# A nanobody against the molybdopterin synthase catalytic subunit

The target is the molybdopterin synthase catalytic subunit from Verrucomicrobiales.

Target sequence: MHKLDLFLSNKALENTDPEWNPQFGAELIFWGVVRKIEKGKIIKGIEYSSYEDMAYKIAKNMSDEAFTKFGDHNAKIIHRIGFVPVCKPSVVLRVSTPHSKSSYQLSEWYLDKIKNTLPIWKKFI

Starting nanobody, numbered sequentially along the chain: QVQLAETGGGLVQPGGARTLSCAASESILSIFAMGWYRQAPGKPRELVAEIFVKGGLRYGDSLKGRFTISRDNAANTVNLQMNNLAPEDTALYYCNAIQASPSGAKEYWGQGTQVTVSS

Folding the sequences together gives this model.
């Protein structure tokens, strides 16, 4: 019992509580927020772009791999596309699991996958 | 147009090791993802390992721990180190590359290199 929902959104990120699963006793929420200083330089924000069809294809098998390593879960990733100004979130990840230990493990794992495998590019403005 | 050339196949004894290399006609740093797939006779092609230009790795379910994918930037190759080989690893191994940008993606395949594990 596992899934990942990936959304690429042009709009400011919103985070709505899910319908809780009676078998999942933990949820972790991570917000990635655009900082003012990147690599020693002041920025106005980050412009995000993506090849969205490929992003969804890569994400399609992530939950099966995650289930093999960490067990049952639900995950939701919303990543903003377009310009994201400083002090606004660019990504939110929600991970719901039966017990708290796996929610930490899965959150770290999914964040690594977002950063290192998805076709999302950024440009500092 | 990306051209891929595999080397390193051949006959190997059970328990042995082998490194496959895939040379690309363009800089591997410009290619979004490169990887290795394999196909044994009568079986569907399956993922062995994939390396993303941004640093991510992905391995086939049955192969974790014995196989390692890496980049050699100086040689402009993506390499597959295979350890503790067994007869079930006998297959034609294909290099794959994906070029991607916000506007689209293209996939390229090598001709394959045979790895045969025999007692």

Every structure and binding outcome here is computed, and none is measured.

## The binder's CDR3 and CDR1 loops

Is the G104W variant predicted to bind more strongly or more weakly than the reference, our best design so far? Far more weakly. The binder's Gly104, in CDR3, only grazes the target's Tyr51, and with tryptophan there the nanobody finds no reliable placement. The large indole ring may be hard to accommodate. The starting design remains the reference.

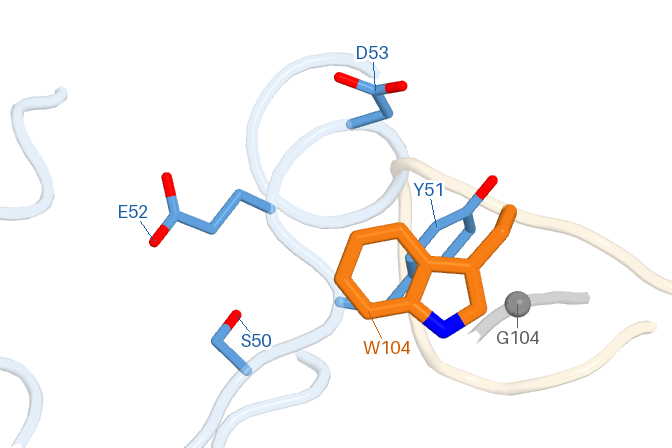
G104W laid onto the reference's pose near target Ser50, Tyr51, Glu52 and Asp53, with the old side chain gray, the new one orange and target residues blue. Here and below, any dashes link polar atoms that lie close in one sampled model; a bond that most other predictions lack is treated as absent in the text.

Does A33L disrupt the predicted association with the target? No, it promotes it. Ala33, in CDR1, has no lasting contact, whereas leucine just reaches the target's Met54. Elsewhere, the binder's Phe52 now rests on target Ile58 and its Arg58 on target Asn61, although its Lys54 loses a hydrogen bond to the backbone of target Lys115. The larger hydrophobic side chain may help settle the binder against this helix. A33L joins the reference.

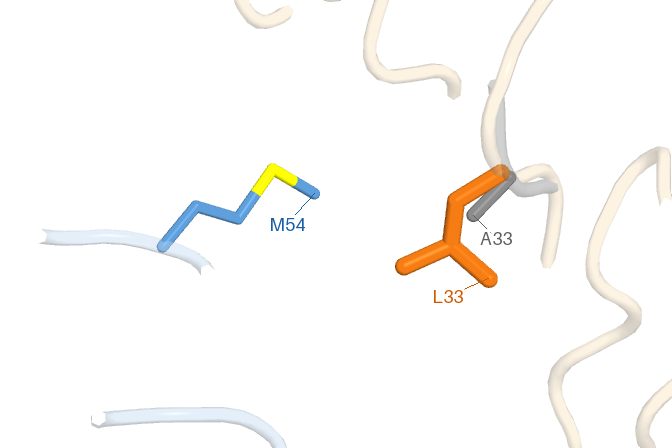
A33L beside the target's Met54.

## CDR2 and CDR3 across the target's face

Would you say that F52Y with Q99K pushes predicted affinity up or down? Up. In CDR2, Tyr52 lies against the target's Ile58 and Thr117 just as phenylalanine does, keeping the aromatic ring and adding a hydroxyl. In CDR3, neither Gln99 nor Lys99 holds a contact. The contacts do not explain the gain, and neither mutation can be credited alone. Both are carried forward.

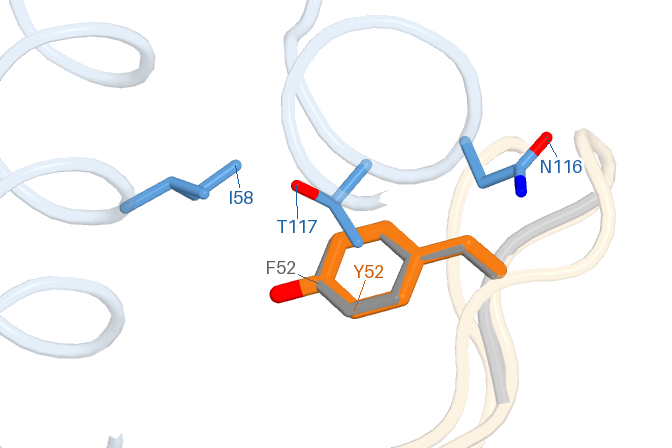
F52Y with the target's Ile58, Asn116 and Thr117.

Do L57S and I98F together improve the fit to the target? No, predicted binding is much worse. The binder's residue 57, in CDR2, keeps its hydrogen bond to target Lys113, which uses the binder's backbone. In CDR3, however, Ile98 sits against target Met54, and Phe98 loses that contact. A flat ring may fit poorly where a branched side chain nestles, though removing Leu57 could also matter. Neither mutation is kept.

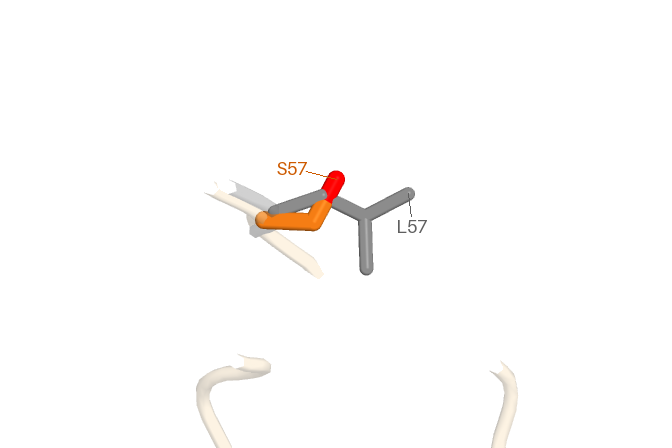
L57S, with no target residue close enough to be drawn.

How should the variant with S101Q and A105F rank against the reference? Far below it in predicted binding. In CDR3, Ser101 brushes the target's Tyr51 and Trp121, while Gln101 brushes only Tyr51. Phe105 keeps alanine's contact with Tyr51 and adds target Met54. Yet three other contacts disappear: binder Phe32 with target Leu118, binder Ala100 with target Trp121, and binder Pro102 with target Ser49. The added bulk plausibly shifts the loop, and the reference stands.

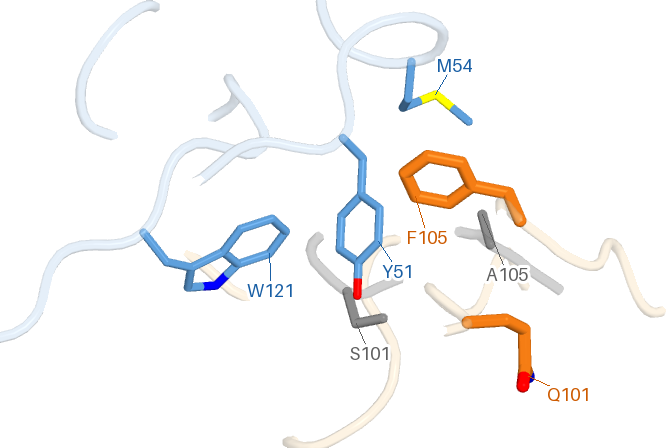
A105F and S101Q near the target's Tyr51, Met54 and Trp121.

After G55L and P102D, how well is this nanobody expected to bind? Much less well, with no dependable bound arrangement. In the reference, Gly55 of CDR2 lightly touches target Asn116, and Pro102 of CDR3 lies on target Ser49 and Trp121. Glycine permits tight turns, while proline stiffens a loop and offers a nonpolar ring to tryptophan. Losing either property could be responsible, and both mutations are dropped.

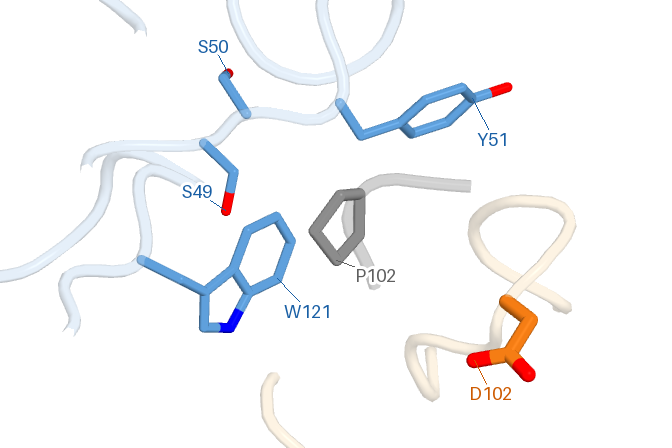
P102D laid onto the reference's pose near the target's Ser49, Ser50, Tyr51 and Trp121.

Which better describes the variant with K99D and A105S, a stronger predicted binder or a weaker one? A far weaker one. The binder's position 99 reverses its charge but still holds no contact, and Ser105 meets target Tyr51 as alanine does. The visible loss is binder Ala100 against target Trp121, which hints that the new charge or the added hydroxyl disturbs CDR3. The reference is unchanged.

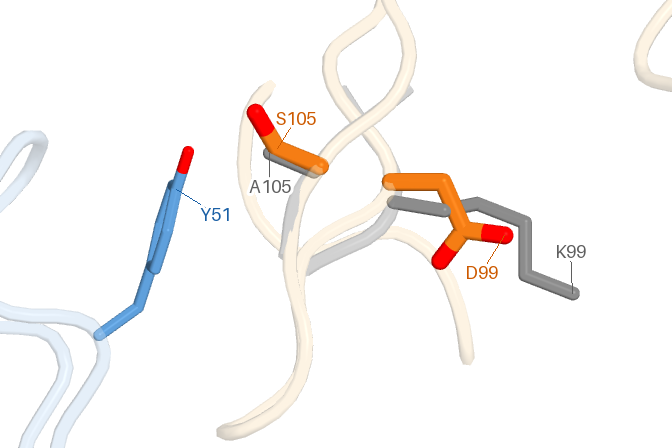
A105S and K99D with the target's Tyr51.

Does combining K54R with G56R disrupt association? Yes, severely in the prediction, which settles on no clear pose. In the reference's CDR2, Lys54 leans on target Asn116 and hydrogen bonds to the backbone of target Leu118 and Ile120. The binder's Gly56 forms a backbone-to-backbone hydrogen bond with Asn116. So close an approach may leave no room for a side chain at 56, but this pair alone cannot separate the two mutations. The variant is set aside.

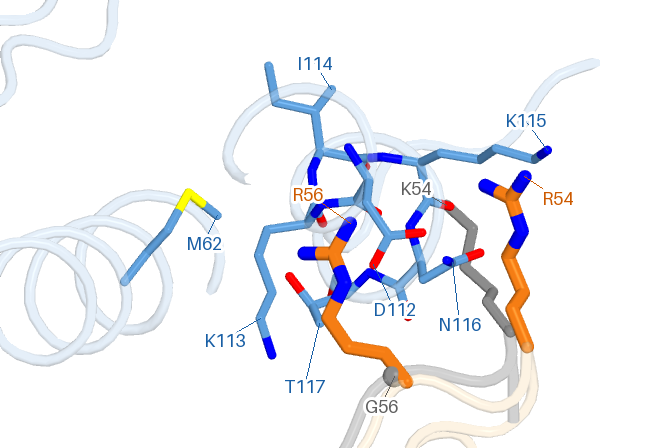
K54R and G56R laid onto the reference's pose near the target's Met62 and the stretch from Asp112 to Thr117.

What is your view of S101T with A105E: does predicted affinity rise or fall? It falls sharply. The binder's Thr101 brushes only target Tyr51, while its Glu105 leaves Tyr51 for target Met54 and a salt bridge with target Lys57. Binder Ala100 moves from target Trp121 to Tyr51 and Met54, and binder Lys54 regains its bond to the target's Lys115 backbone. Meanwhile binder Ile98 loses Met54, and binder Phe32 loses target Leu118. The new polar contacts apparently cannot pay for the rearranged packing, so neither mutation stays.

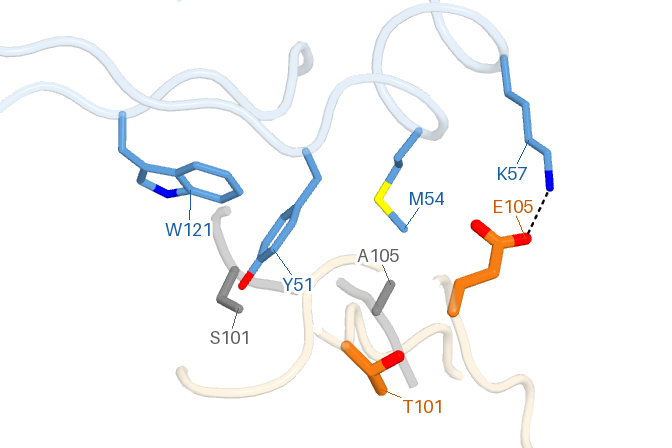
A105E and S101T among the target's Tyr51, Met54, Lys57 and Trp121.

Does L57T with S101G improve complementarity? No, computed binding worsens greatly. The binder's Thr57 keeps the backbone bond to target Lys113, its Gly101 still skims target Tyr51 and Trp121, and its Ala100 even gains target Met54. These contacts do not account for the drop. Leucine may support CDR2, or glycine may loosen CDR3. We keep the reference.

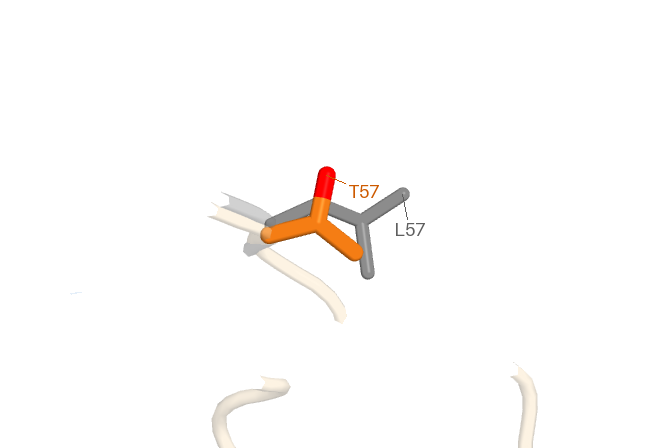
L57T, with no target residue near enough to appear.

Where should the variant with K54R and G104L rank in predicted binding? Above the reference. The binder's Arg54 makes the same contacts as lysine, resting on target Asn116 and bonding to the backbone of target Leu118 and Ile120. Its Leu104, like glycine, only grazes target Tyr51. Arginine's guanidinium group can donate several hydrogen bonds and may suit those backbone carbonyls better, but the gain belongs to the pair. Since arginine fits here, G56R becomes the likelier cause of the earlier collapse. K54R and G104L both enter the reference.

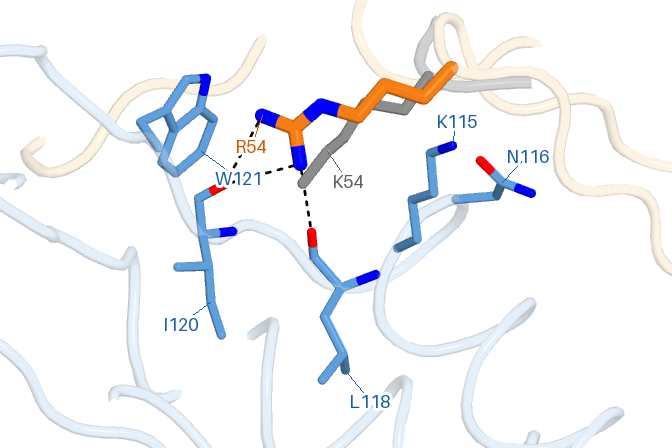
K54R with the target's Lys115, Asn116, Leu118, Ile120 and Trp121.

## Around the target's Met54 and its Lys113 to Trp121 stretch

With F32I and L57F, how well should the nanobody bind? Probably far less well, as no convincing complex is predicted. In the reference, Phe32 of CDR1 lies against the target's Met54, Pro119 and Trp121, and Leu57 bonds through its backbone to target Lys113. Isoleucine may be too short to span that hydrophobic patch, although a ring at 57 could also unsettle CDR2. Both mutations are discarded.

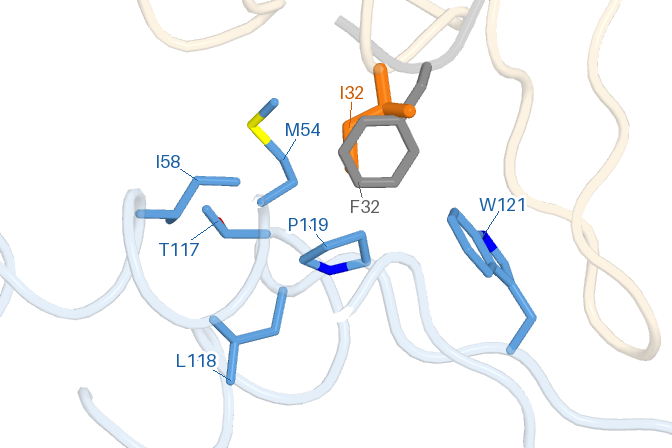
F32I facing the target's Met54, Ile58 and Thr117, Leu118, Pro119 and Trp121.

Is the variant with Y52F and R54K expected to be a stronger binder or a weaker one? A much weaker one. Both CDR2 positions return to their starting residues and keep their contacts. Binder Phe32 gains target Ile58, while binder Arg58 loses target Asn61, changes that explain little of so large a drop. Because Lys99 and Leu104 are still present, we can infer that Tyr52, Arg54 or both contribute substantially. The reference retains them.

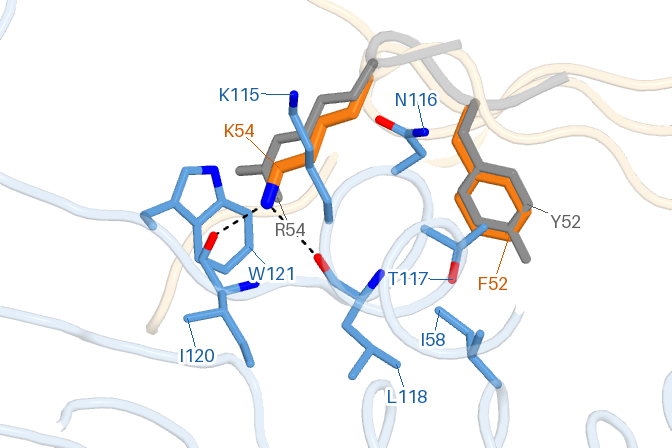
R54K and Y52F near the target's Ile58, Lys115 to Leu118, Ile120 and Trp121.

Does R54F disrupt the modelled association? Yes, badly, leaving no trustworthy pose. The binder's Arg54 rests on target Asn116 and donates hydrogen bonds to the backbone of target Leu118 and Ile120. A phenyl ring has no donors to offer. This single mutation suggests that the site needs a long, polar, positively charged side chain, and Arg54 stays.

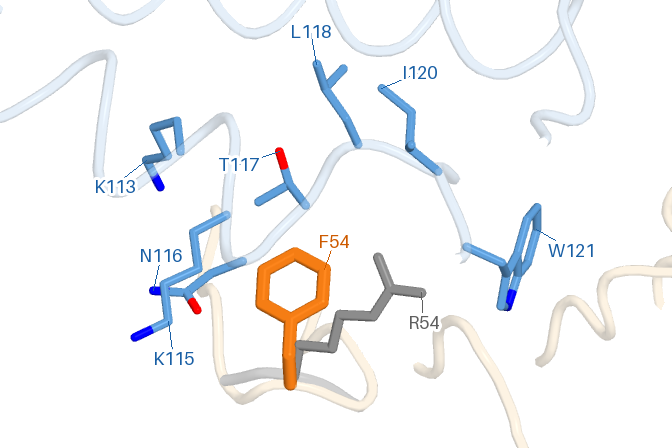
R54F laid onto the reference's pose near the target's Lys113, Lys115 to Leu118, Ile120 and Trp121.

## The side chains facing Tyr51 and Trp121

Do you expect L104F to move affinity up or down? Neither, it seems, as the prediction is about level. Leucine and phenylalanine at this CDR3 position both make only glancing contact with the target's Tyr51. The position appears to be peripheral and to accept some bulk, although the still larger tryptophan fares poorly in the starting design. The reference keeps Leu104.

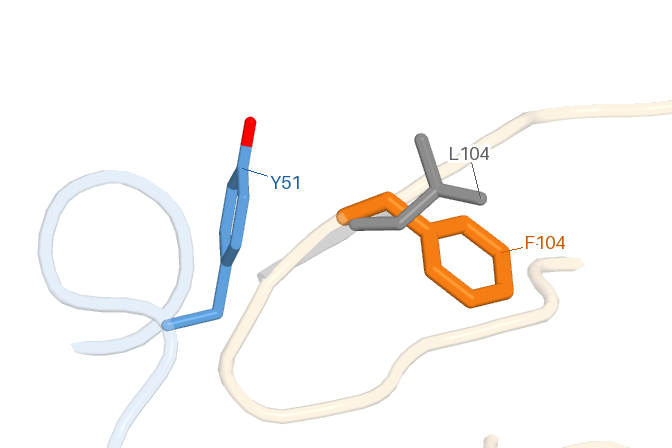
L104F beside the target's Tyr51.

Does F32L make the interface more complementary? No, predicted binding worsens. The binder's Phe32 reaches the target's Met54, Pro119 and Trp121, whereas Leu32 keeps only Pro119. Leucine is also hydrophobic, so the loss probably reflects the reach and flat face of the ring. Phe32 is retained.

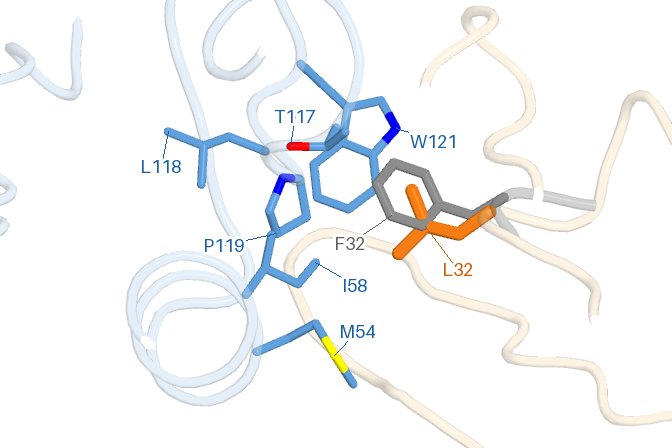
F32L with the target's Met54, Ile58, Thr117, Leu118, Pro119 and Trp121.

How does F32Y rank against the reference for predicted binding? Below it. The binder's Tyr32 preserves the packing on target Met54, Pro119 and Trp121, and adds hydrogen bonds to the backbone of target Thr117 and Leu118. A count of contacts would therefore mislead us. Burying a hydroxyl means stripping away its water, and the new bonds may not repay that cost. The reference keeps phenylalanine.

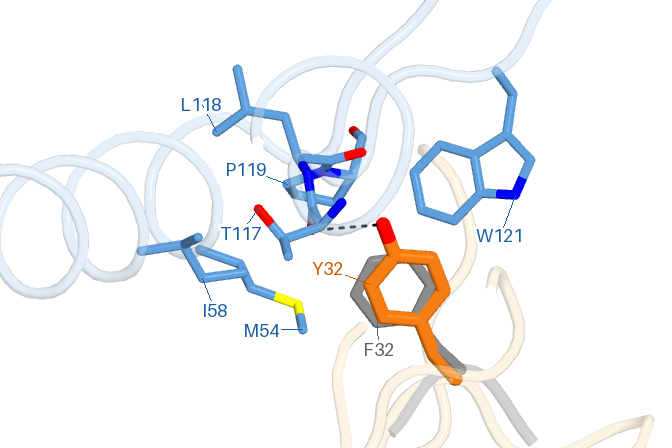
F32Y with the target's Met54, Ile58, Thr117, Leu118, Pro119 and Trp121.

After S101L, how well is the nanobody predicted to bind? Less well than before. In CDR3, Leu101 skims the target's Tyr51 and Trp121 just as serine does, and binder Phe32 gains target Ile58. The contacts leave the decline unexplained. Serine may favor the loop's shape, which would also fit the poor results of the paired variants carrying glutamine, threonine or glycine here. Ser101 remains.

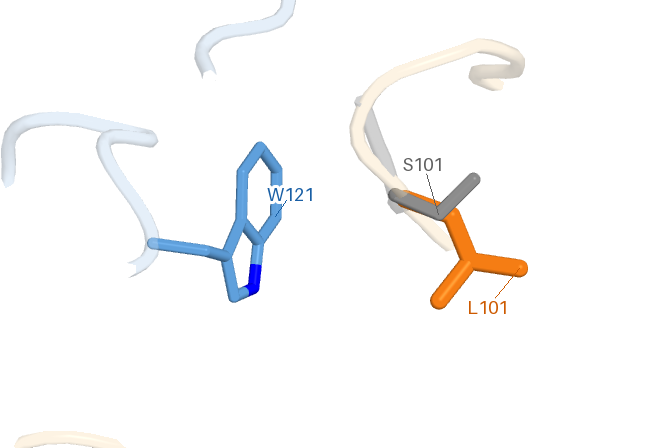
S101L near the target's Trp121.

## The interface as a whole

The best design carries A33L, F52Y, K54R, Q99K and G104L. It is predicted to bind far better than the starting nanobody, with a confidently modelled interface.

Its sequence is: QVQLAETGGGLVQPGGARTLSCAASESILSIFLMGWYRQAPGKPRELVAEIYVRGGLRYGDSLKGRFTISRDNAANTVNLQMNNLAPEDTALYYCNAIKASPSLAKEYWGQGTQVTVSS

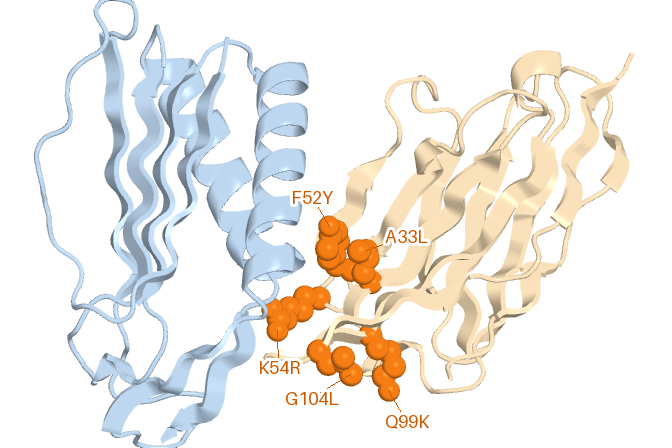
The final complex, with the target pale blue, the binder pale orange and the side chains that differ from the start as orange spheres.

What does this target want from a binder? The predictions favor nonpolar cover for its Met54, Pro119 and Trp121. Phenylalanine at binder position 32 does this better than leucine or tyrosine, and leucine improves on alanine next door at 33. CDR3 extends the cover with compact side chains: Ile98 on target Met54, Ala100 on Trp121, Pro102 on Ser49 and Trp121, and Ala105 on Tyr51. Serine is favored at binder position 101, while 104 accepts leucine or phenylalanine. Lys99 is retained, but its own contribution is unknown.

In CDR2, the predictions favor Tyr52 against target Ile58 and Thr117, together with Arg54 donating hydrogen bonds to the backbone of target Leu118 and Ile120. The binder's Leu57 bonds through its backbone to target Lys113, and its Arg58 rests on target Asn61.

The predictions argue against phenylalanine at binder position 54 and tryptophan at 104. They also suggest leaving the binder's Gly55, Gly56, Leu57, Ile98, Pro102 and Ala105 alone, though that evidence comes only from paired mutations. Finally, they give no reason to chase an extra hydrogen bond or salt bridge if it buries a hydroxyl in the hydrophobic patch or displaces the packing around it.